Interviewer: The target is an acylphosphatase from Bacteroidales, possibly a single domain of the protein. Its sequence is: MKSVAITVKGRVQGVGYRFFILRHAKELGVKGFVKNLTNGDVYIEATGTPEQIDTLVKHCWSGPISSIVKEVIVEDSPNAHSSLFAIIS

The starting binder is a 119-residue nanobody: QLQLVESGGGLVQPGGSLRLSCEASGFTSIIDIMGWYRQAPGKQRELVAFIFIDGSTRYADSVKGRFTISRDNAKNTVYLQMNSLRPEDTAIYYCAAIIIGGGSYGQYWGKGTPVTVSS

A model of the two together, with the target as the first chain:
Amino acid sequence: MKSVAITVKGRVQGVGYRFFILRHAKELGVKGFVKNLTNGDVYIEATGTPEQIDTLVKHCWSGPISSIVKEVIVEDSPNAHSSLFAIIS
Amino acid sequence: QLQLVESGGGLVQPGGSLRLSCEASGFTSIIDIMGWYRQAPGKQRELVAFIFIDGSTRYADSVKGRFTISRDNAKNTVYLQMNSLRPEDTAIYYCAAIIIGGGSYGQYWGKGTPVTVSS
């Protein structure tokens, strides 16, 4: 199991991005959350197997049809999550 | 040594076409995403298109229907066919390679190839 913090930059708010990430995280069984940041970025914390996290990161780059992803920054996180993946505020 | 080398840029009239190429060398990992970004003077770098190793693609709205991205996985080469070029397509076009896997998330960029669309 590994835990990561992911920051997604681009046109990623108001385009269904958080719901897109929620859907894929639930399909994968990844624990954690996704939220909008006030600077326009989307922020994710996720716990899963290395393979689950790699797949989630690929989805972060893809995004929903209305989004334009400019950059995905992935960092190791000390915060392990065990709760079902959720959108938070 | 990891290198991304773009080619195919130049000066072209509006309505014209160009084909950009980018060859990646020195990579020992599978390159999950290859793509093109562009930056016009005084503007932020923006996504043009990218293509995943499985062939799926994403395009910026401003280029859909005019540009086509493709890749040759055997050659680690990505191409951008640019048709119906407009003056607003003028920019430096940068090749990008993104590696996802093994807990490592590398992003690599070429030096860029200039494209000028003017009459």
């Amino acid at each position: 199991m590994k835990s990561v913090a992911i920051t997604v930059k681009g046109r990623v708010q108001g385009v269904g991005y958080r719901f897109f990430i929620l859907r894929h995280a639930k399909e994968l069984g990844v624990k954690g959350f996704v939220k909008n940041l006030t600077n326009g970025d989307v922020y994710i914390e996720a716990t899963g197997t290395p393979e689950q996290i790699d797949t989630l990161v690929k989805h972060c780059w893809s995004g929903p049809i209305s989004s334009i992803v400019k950059e995905v920054i992935v960092e190791d996180s000390p915060n392990a999550h065990s709760s079902l993946f959720a959108i938070i505020s | 040594q990891l290198q991304l080398v773009e080619s195919g840029g130049g000066l072209v009239q509006p309505g014209g076409s160009l084909r950009l190429s980018c060859e990646a060398s020195g990579f020992t990992s599978i390159i999950d995403i290859m793509g093109w970004y562009r930056q016009a003077p005084g503007k932020q770098r923006e996504l043009v298109a990218f293509i995943f190793i499985d062939g799926s693609t994403r395009y910026a709205d401003s280029v859909k229907g005019r540009f086509t991205i493709s890749r040759d996985n055997a050659k680690n080469t990505v191409y951008l066919q640019m048709n119906s070029l407009r003056p607003e397509d003028t920019a430096i076009y940068y090749c990008a390679a993104i590696i996802i896997g093994g807990g490592s998330y590398g992003q690599y960029w070429g030096k860029g190839t200039p494209v000028t669309v003017s009459s």

Where does it sit on the target?

Designer: It lies across a helix bearing target D54, V57, K58, W61 and S62, and reaches neighbouring strands that carry R11, I68 and V74. Numbering is sequential along each chain, with no antibody scheme. Every structure here is predicted, and every binding outcome is computed rather than measured.

Interviewer: The starting design is the current lead. What does I100K+G101R do in the binder's CDR3 loop?

Designer: Computed binding goes down sharply. Binder I100 originally rests against target D54, V57 and K58, while G101 only grazes D54. The variant cannot be placed reliably. Losing a hydrophobic side chain and adding positive charge near target K58 could both hurt, but the pair doesn't separate them.

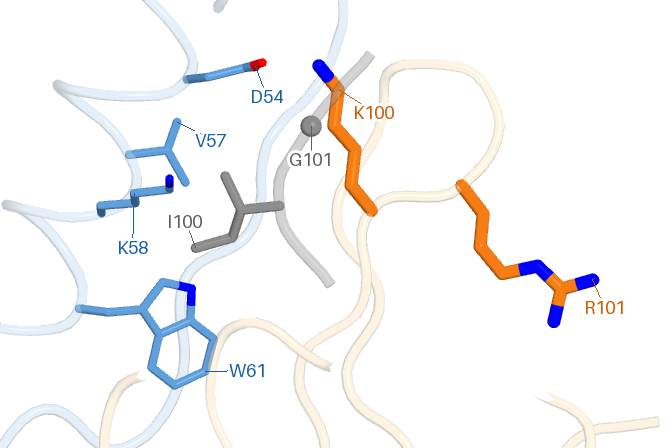
I100K+G101R is overlaid on the earlier pose, with old side chains gray, new ones orange, and target D54, V57, K58 and W61 blue. Throughout, dashed lines are the polar contacts of just the one model drawn; the text follows the consensus of the predictions, so the two can differ.

Interviewer: What about I33F, in CDR1?

Designer: It ranks worse. Binder I33 lies against target W61, and with phenylalanine there the model finds no dependable arrangement. Both side chains are hydrophobic, so the larger, flat ring may simply fit poorly beside the tryptophan.

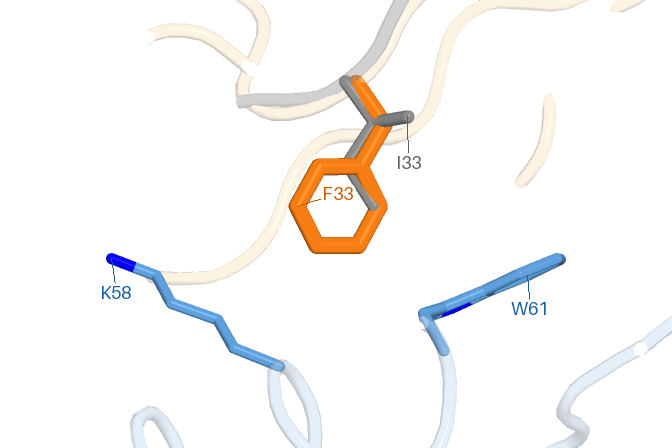
Binder I33F is shown with target K58 and W61.

Interviewer: How does R58Y+I100W fare, spanning CDR2 and CDR3?

Designer: The modelled interface deteriorates badly. In the current lead, binder R58 hydrogen-bonds to target S62 and the backbones of S62 and G63, and I100 nestles against the helix. The variant's position is uncertain. Tyrosine may not reproduce those bonds, and tryptophan may be too bulky, though neither is tested alone.

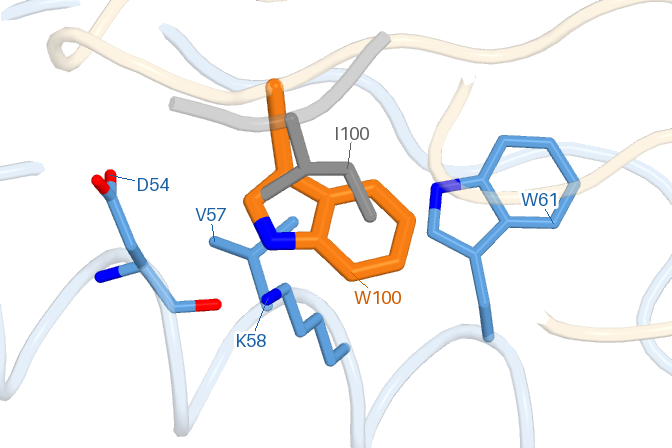
Binder I100W is laid onto the earlier pose beside target D54, V57, K58 and W61.

Interviewer: And G102A+Y105I, both in CDR3?

Designer: The modelled interface improves, and this becomes the current lead. Binder Y105 hydrogen-bonds to target D54 and touches V57 and V74, whereas I105 lies against W61 and V74. Where G102 only skims D54, the backbones of binder A102 and G103 now hydrogen-bond to target K2 and D54. Elsewhere, binder R58 gives up bonds to target S62 and the G63 backbone, and Q107 leaves W61.

The loop plausibly settles so that its backbone serves the charged residues while isoleucine covers hydrophobic surface. The credit belongs to the pair.

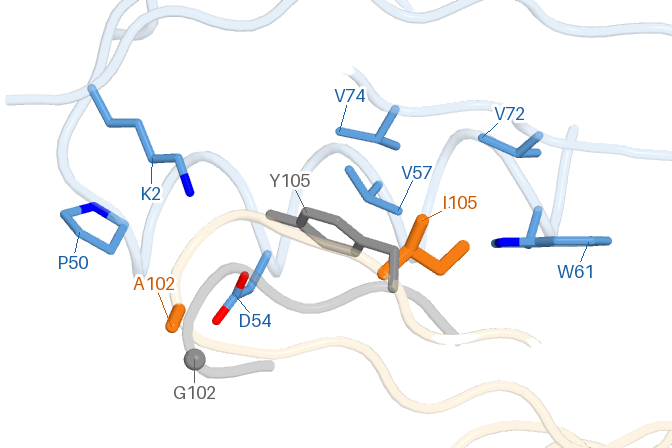
Binder G102A+Y105I appears with target K2, P50, D54, V57, W61, V72 and V74.

Interviewer: With that pair carried forward, what comes of F52H+G103D?

Designer: It ranks far worse. Binder F52, in CDR2, covers target W61 and S62, and the G103 backbone bonds to target K2 and D54. No trustworthy complex emerges afterwards. Aspartate might be repelled by D54 or restrict the loop, and histidine is more polar than phenylalanine, so either could contribute.

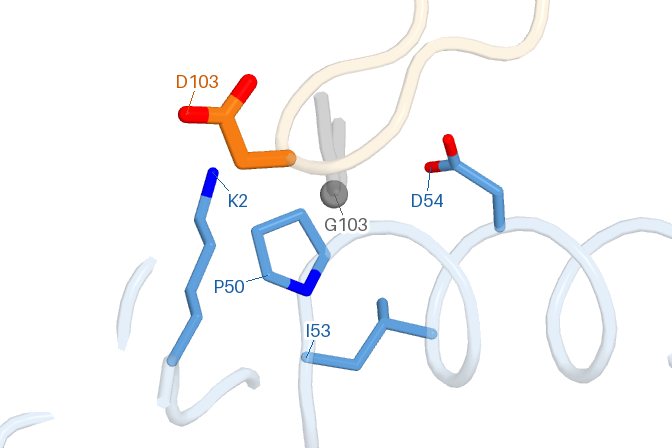
Binder G103D is superimposed on the earlier pose near target K2, P50, I53 and D54.

Interviewer: What does G101N do by itself?

Designer: It is expected to hurt. Asparagine, like glycine, hardly reaches target D54. Binder I105 gains contact with target V72, but the G103 backbone loses its bond to target K2. Replacing a flexible glycine may disturb the neighbouring backbone.

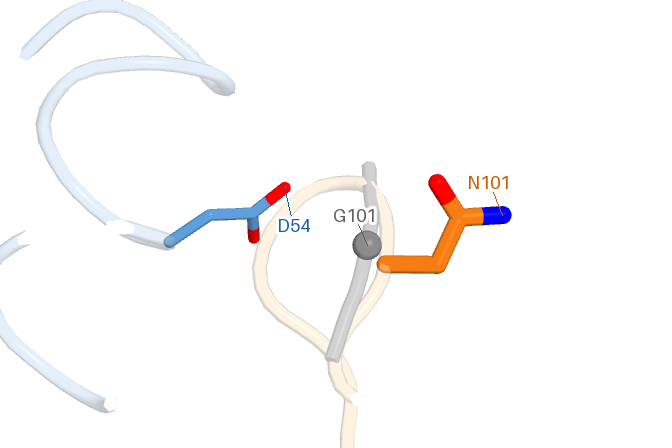
Binder G101N is drawn beside target D54.

Interviewer: How about F52Y+I100E?

Designer: Computed binding falls steeply. The current lead has F52 on target W61 and S62, and I100 on D54, V57 and K58, while the variant has no reliable placement. Glutamate would put a negative charge over target V57 and beside D54, a plausible penalty even with K58 nearby. The effect of tyrosine's added hydroxyl can't be separated out.

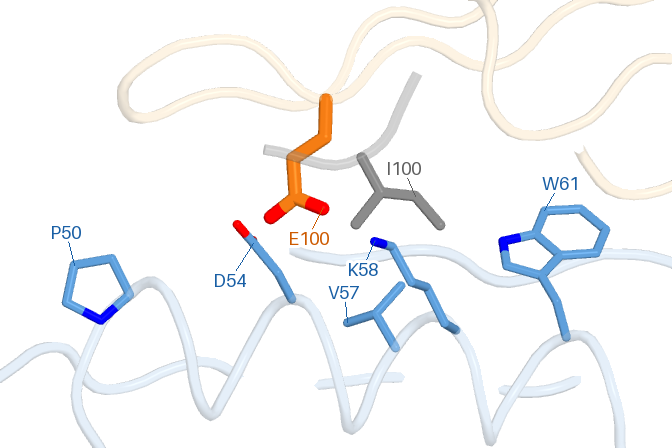
Binder I100E is overlaid on the earlier pose with target P50, D54, V57, K58 and W61.

Interviewer: What happens with G101K?

Designer: The design is much less likely to bind, by the model. Lysine only brushes target D54, as glycine does. Binder R58 and Q107 even gain hydrogen bonds to the target backbone, at G63 and V72 respectively. The contacts don't explain this drop.

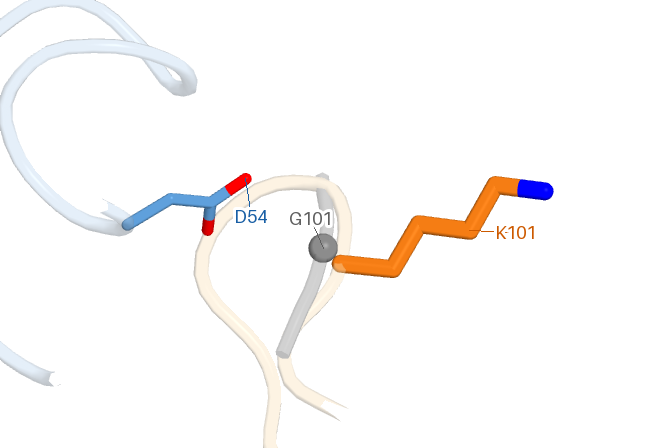
Binder G101K appears next to target D54.

Interviewer: And F52T, in CDR2?

Designer: The ranking is essentially unchanged, so the current lead keeps F52. Threonine gives up the ring's contacts with target W61 and S62 and makes no lasting ones of its own. Binder K64 also comes near target R11, another positive charge. Why these changes cost so little is unclear from the contacts.

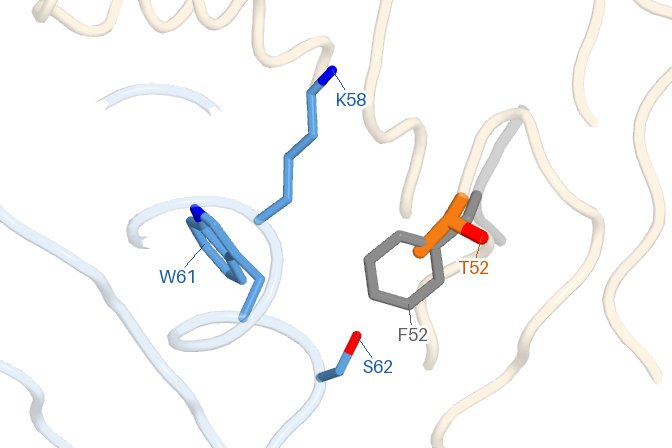
Binder F52T is shown with target K58, W61 and S62.

Interviewer: Staying in CDR2, what does S56R do?

Designer: Computed binding goes up greatly, making this the current lead. Binder S56 has no persistent contact with the target, but R56 hydrogen-bonds to target S62. Arginine's length probably lets it deliver a hydrogen-bond donor across a gap that serine cannot span. As the only substitution in this trial, it gets the credit.

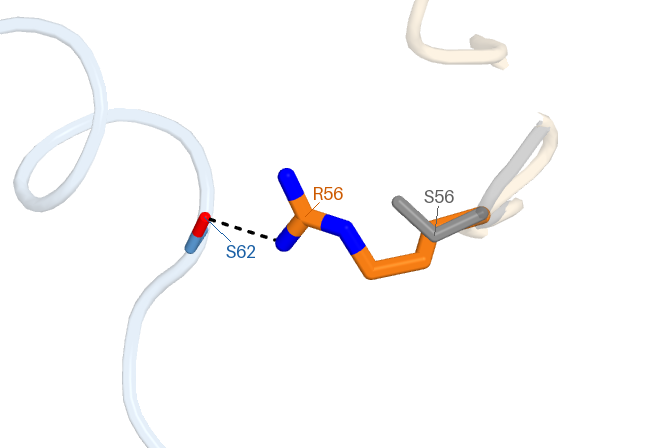
Binder S56R is drawn with target S62.

Interviewer: With R56 now included, how does F52N do?

Designer: It ranks much worse. Binder F52 lies against target W61 and S62, whereas asparagine only grazes S62. Lost cover on the tryptophan may matter in this design, although threonine's neutral result before S56R shows that removing the ring isn't always costly.

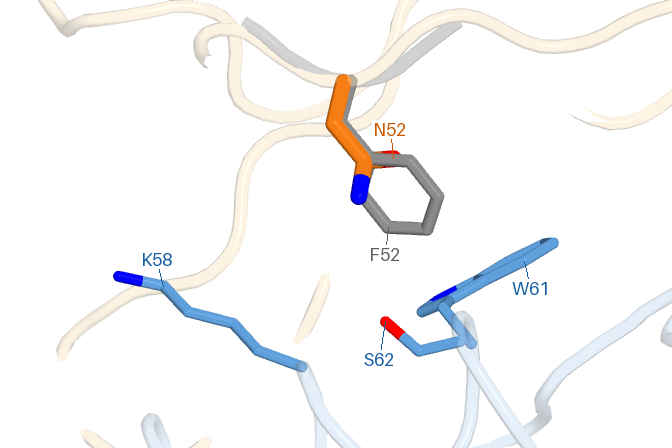
Binder F52N appears with target K58, W61 and S62.

Interviewer: What is the result for F52H+G101Y?

Designer: The modelled interface deteriorates severely. Histidine keeps phenylalanine's contacts with target W61 and S62, and tyrosine, like glycine, scarcely meets D54. Binder R58 gains a bond to the target G63 backbone, but framework L47 loses contact with target K70, and G103 loses its backbone bond to K2. That last loss echoes G101N and suggests a disturbed CDR3, without clearing histidine.

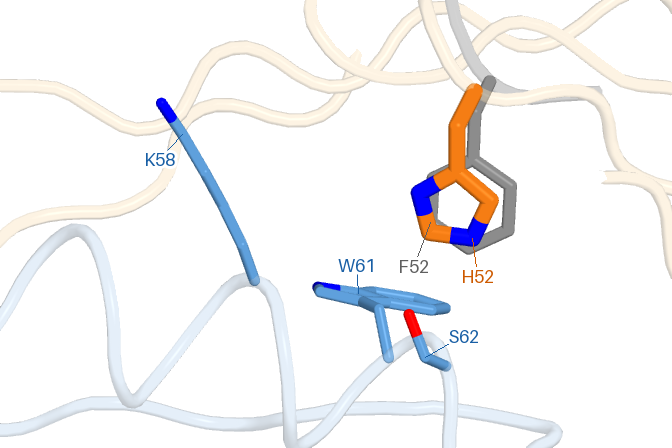
Binder F52H is shown near target K58, W61 and S62.

Interviewer: What about I105L, in CDR3?

Designer: Computed binding holds about level, and I105 stays. Leucine keeps isoleucine's contacts with target W61 and V74 and adds V72. This hydrophobic patch seems to accept either branched shape, and the added contact brings no clear benefit.

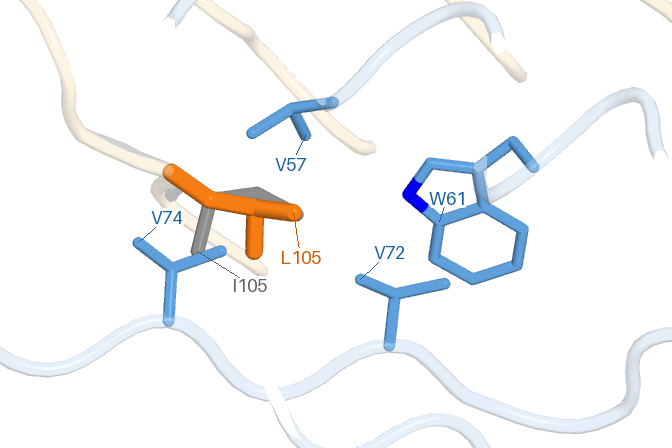
Binder I105L is drawn among target V57, W61, V72 and V74.

Interviewer: How does I100N+G101D turn out?

Designer: It is expected to hurt a great deal. Binder I100 sits on target D54, V57 and K58, with G101 at the fringe of D54, but the variant can't be positioned with confidence. Asparagine is close to isoleucine in size yet polar, so it may suit V57 poorly. Aspartate could also repel target D54.

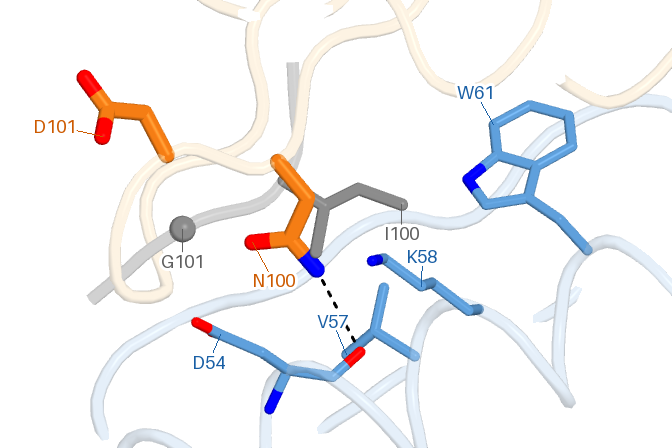
Binder I100N+G101D appears with target D54, V57, K58 and W61.

Interviewer: And G101R on its own?

Designer: It ranks about the same, so glycine stays. Either residue makes only glancing contact with target D54. This hints that I100K is the harmful half of I100K+G101R, though the surrounding design differs. It also means the G101K result can't be read as a general ban on size or positive charge here.

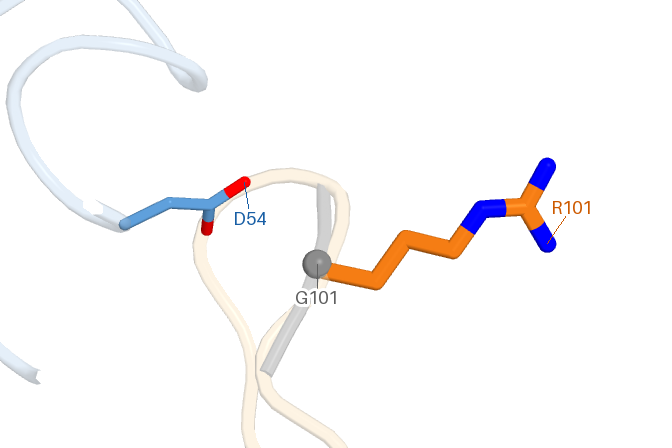
Binder G101R is shown beside target D54.

Interviewer: What does I33L+I100R do?

Designer: By the model, binding becomes far less likely. In the current lead, I33 meets target W61 and I100 meets D54, V57 and K58, whereas the variant yields no convincing complex. Arginine may be unwelcome over target V57 and next to K58, in keeping with the other replacements of I100. Leucine's share is unknown.

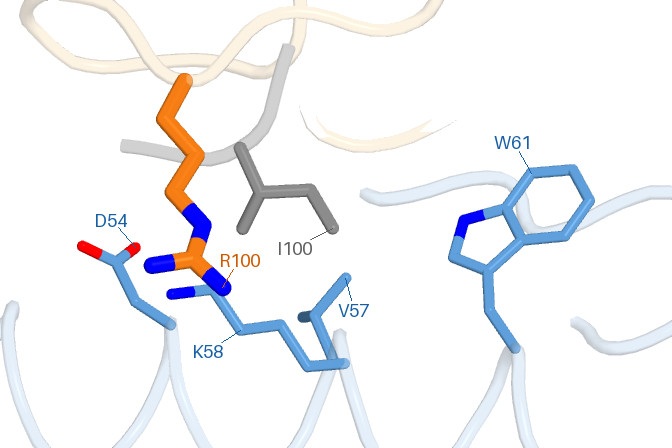
Binder I100R is laid onto the earlier pose near target D54, V57, K58 and W61.

Interviewer: How does F52T fare on the current lead, with R56 present?

Designer: This time it ranks far worse. As before, threonine loses the ring's contacts with target W61 and S62 and forms no stable replacement. The two backgrounds differ only by S56R, so perhaps arginine's benefit depends on F52 holding CDR2 against the helix. The contacts alone don't establish that, but a substitution that is neutral in one design can be costly in the next.

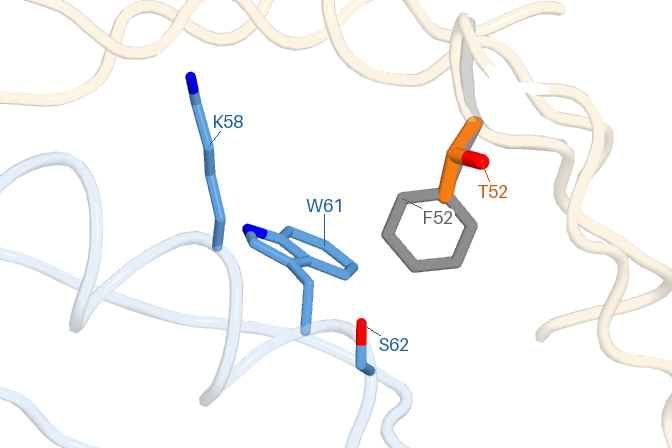
Binder F52T is drawn with target K58, W61 and S62.

Interviewer: Which design is best overall?

Designer: The one carrying S56R+G102A+Y105I, which ranks far better than the start and has a confidently predicted interface. Its sequence is: QLQLVESGGGLVQPGGSLRLSCEASGFTSIIDIMGWYRQAPGKQRELVAFIFIDGRTRYADSVKGRFTISRDNAKNTVYLQMNSLRPEDTAIYYCAAIIIGAGSIGQYWGKGTPVTVSS

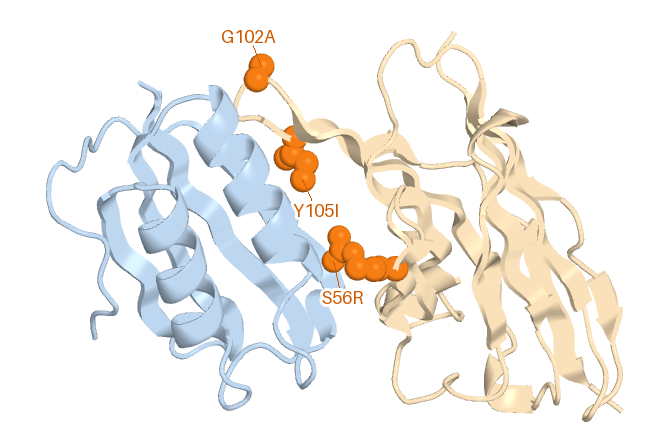
The whole final complex shows the target in pale blue and the binder in pale orange, with the side chains of S56R+G102A+Y105I as orange spheres.

Interviewer: So what does this target want from a binder?

Designer: The predictions favor hydrophobic cover around target W61, supplied by binder I33, F50, F52, I98 and I105. Isoleucine and leucine serve about equally at 105, isoleucine outranks phenylalanine at 33, and phenylalanine is preferred at 52 once R56 is present. They also favor keeping binder I100 against target D54, V57 and K58. Every charged, polar or bulky replacement tried there ranks far worse, although each comes with a second substitution.

Around that core, they favor polar contacts. Binder R56 reaches target S62, the clearest single gain, and R58 bonds to the S62 backbone. The backbones of binder A102 and G103 bond to target K2 and D54. The model also pairs binder D32 with target K58 and binder D61 with target R11 in salt bridges, and bonds Y37 to the target K70 backbone, though no trial substitutes those binder residues.

Binder position 101 offers no predicted gain over glycine among the residues tried. The changes to avoid, by these predictions, are those likely to crowd or uncover target W61, put charge over target V57, or unsettle the CDR3 backbone beside target K2 and D54.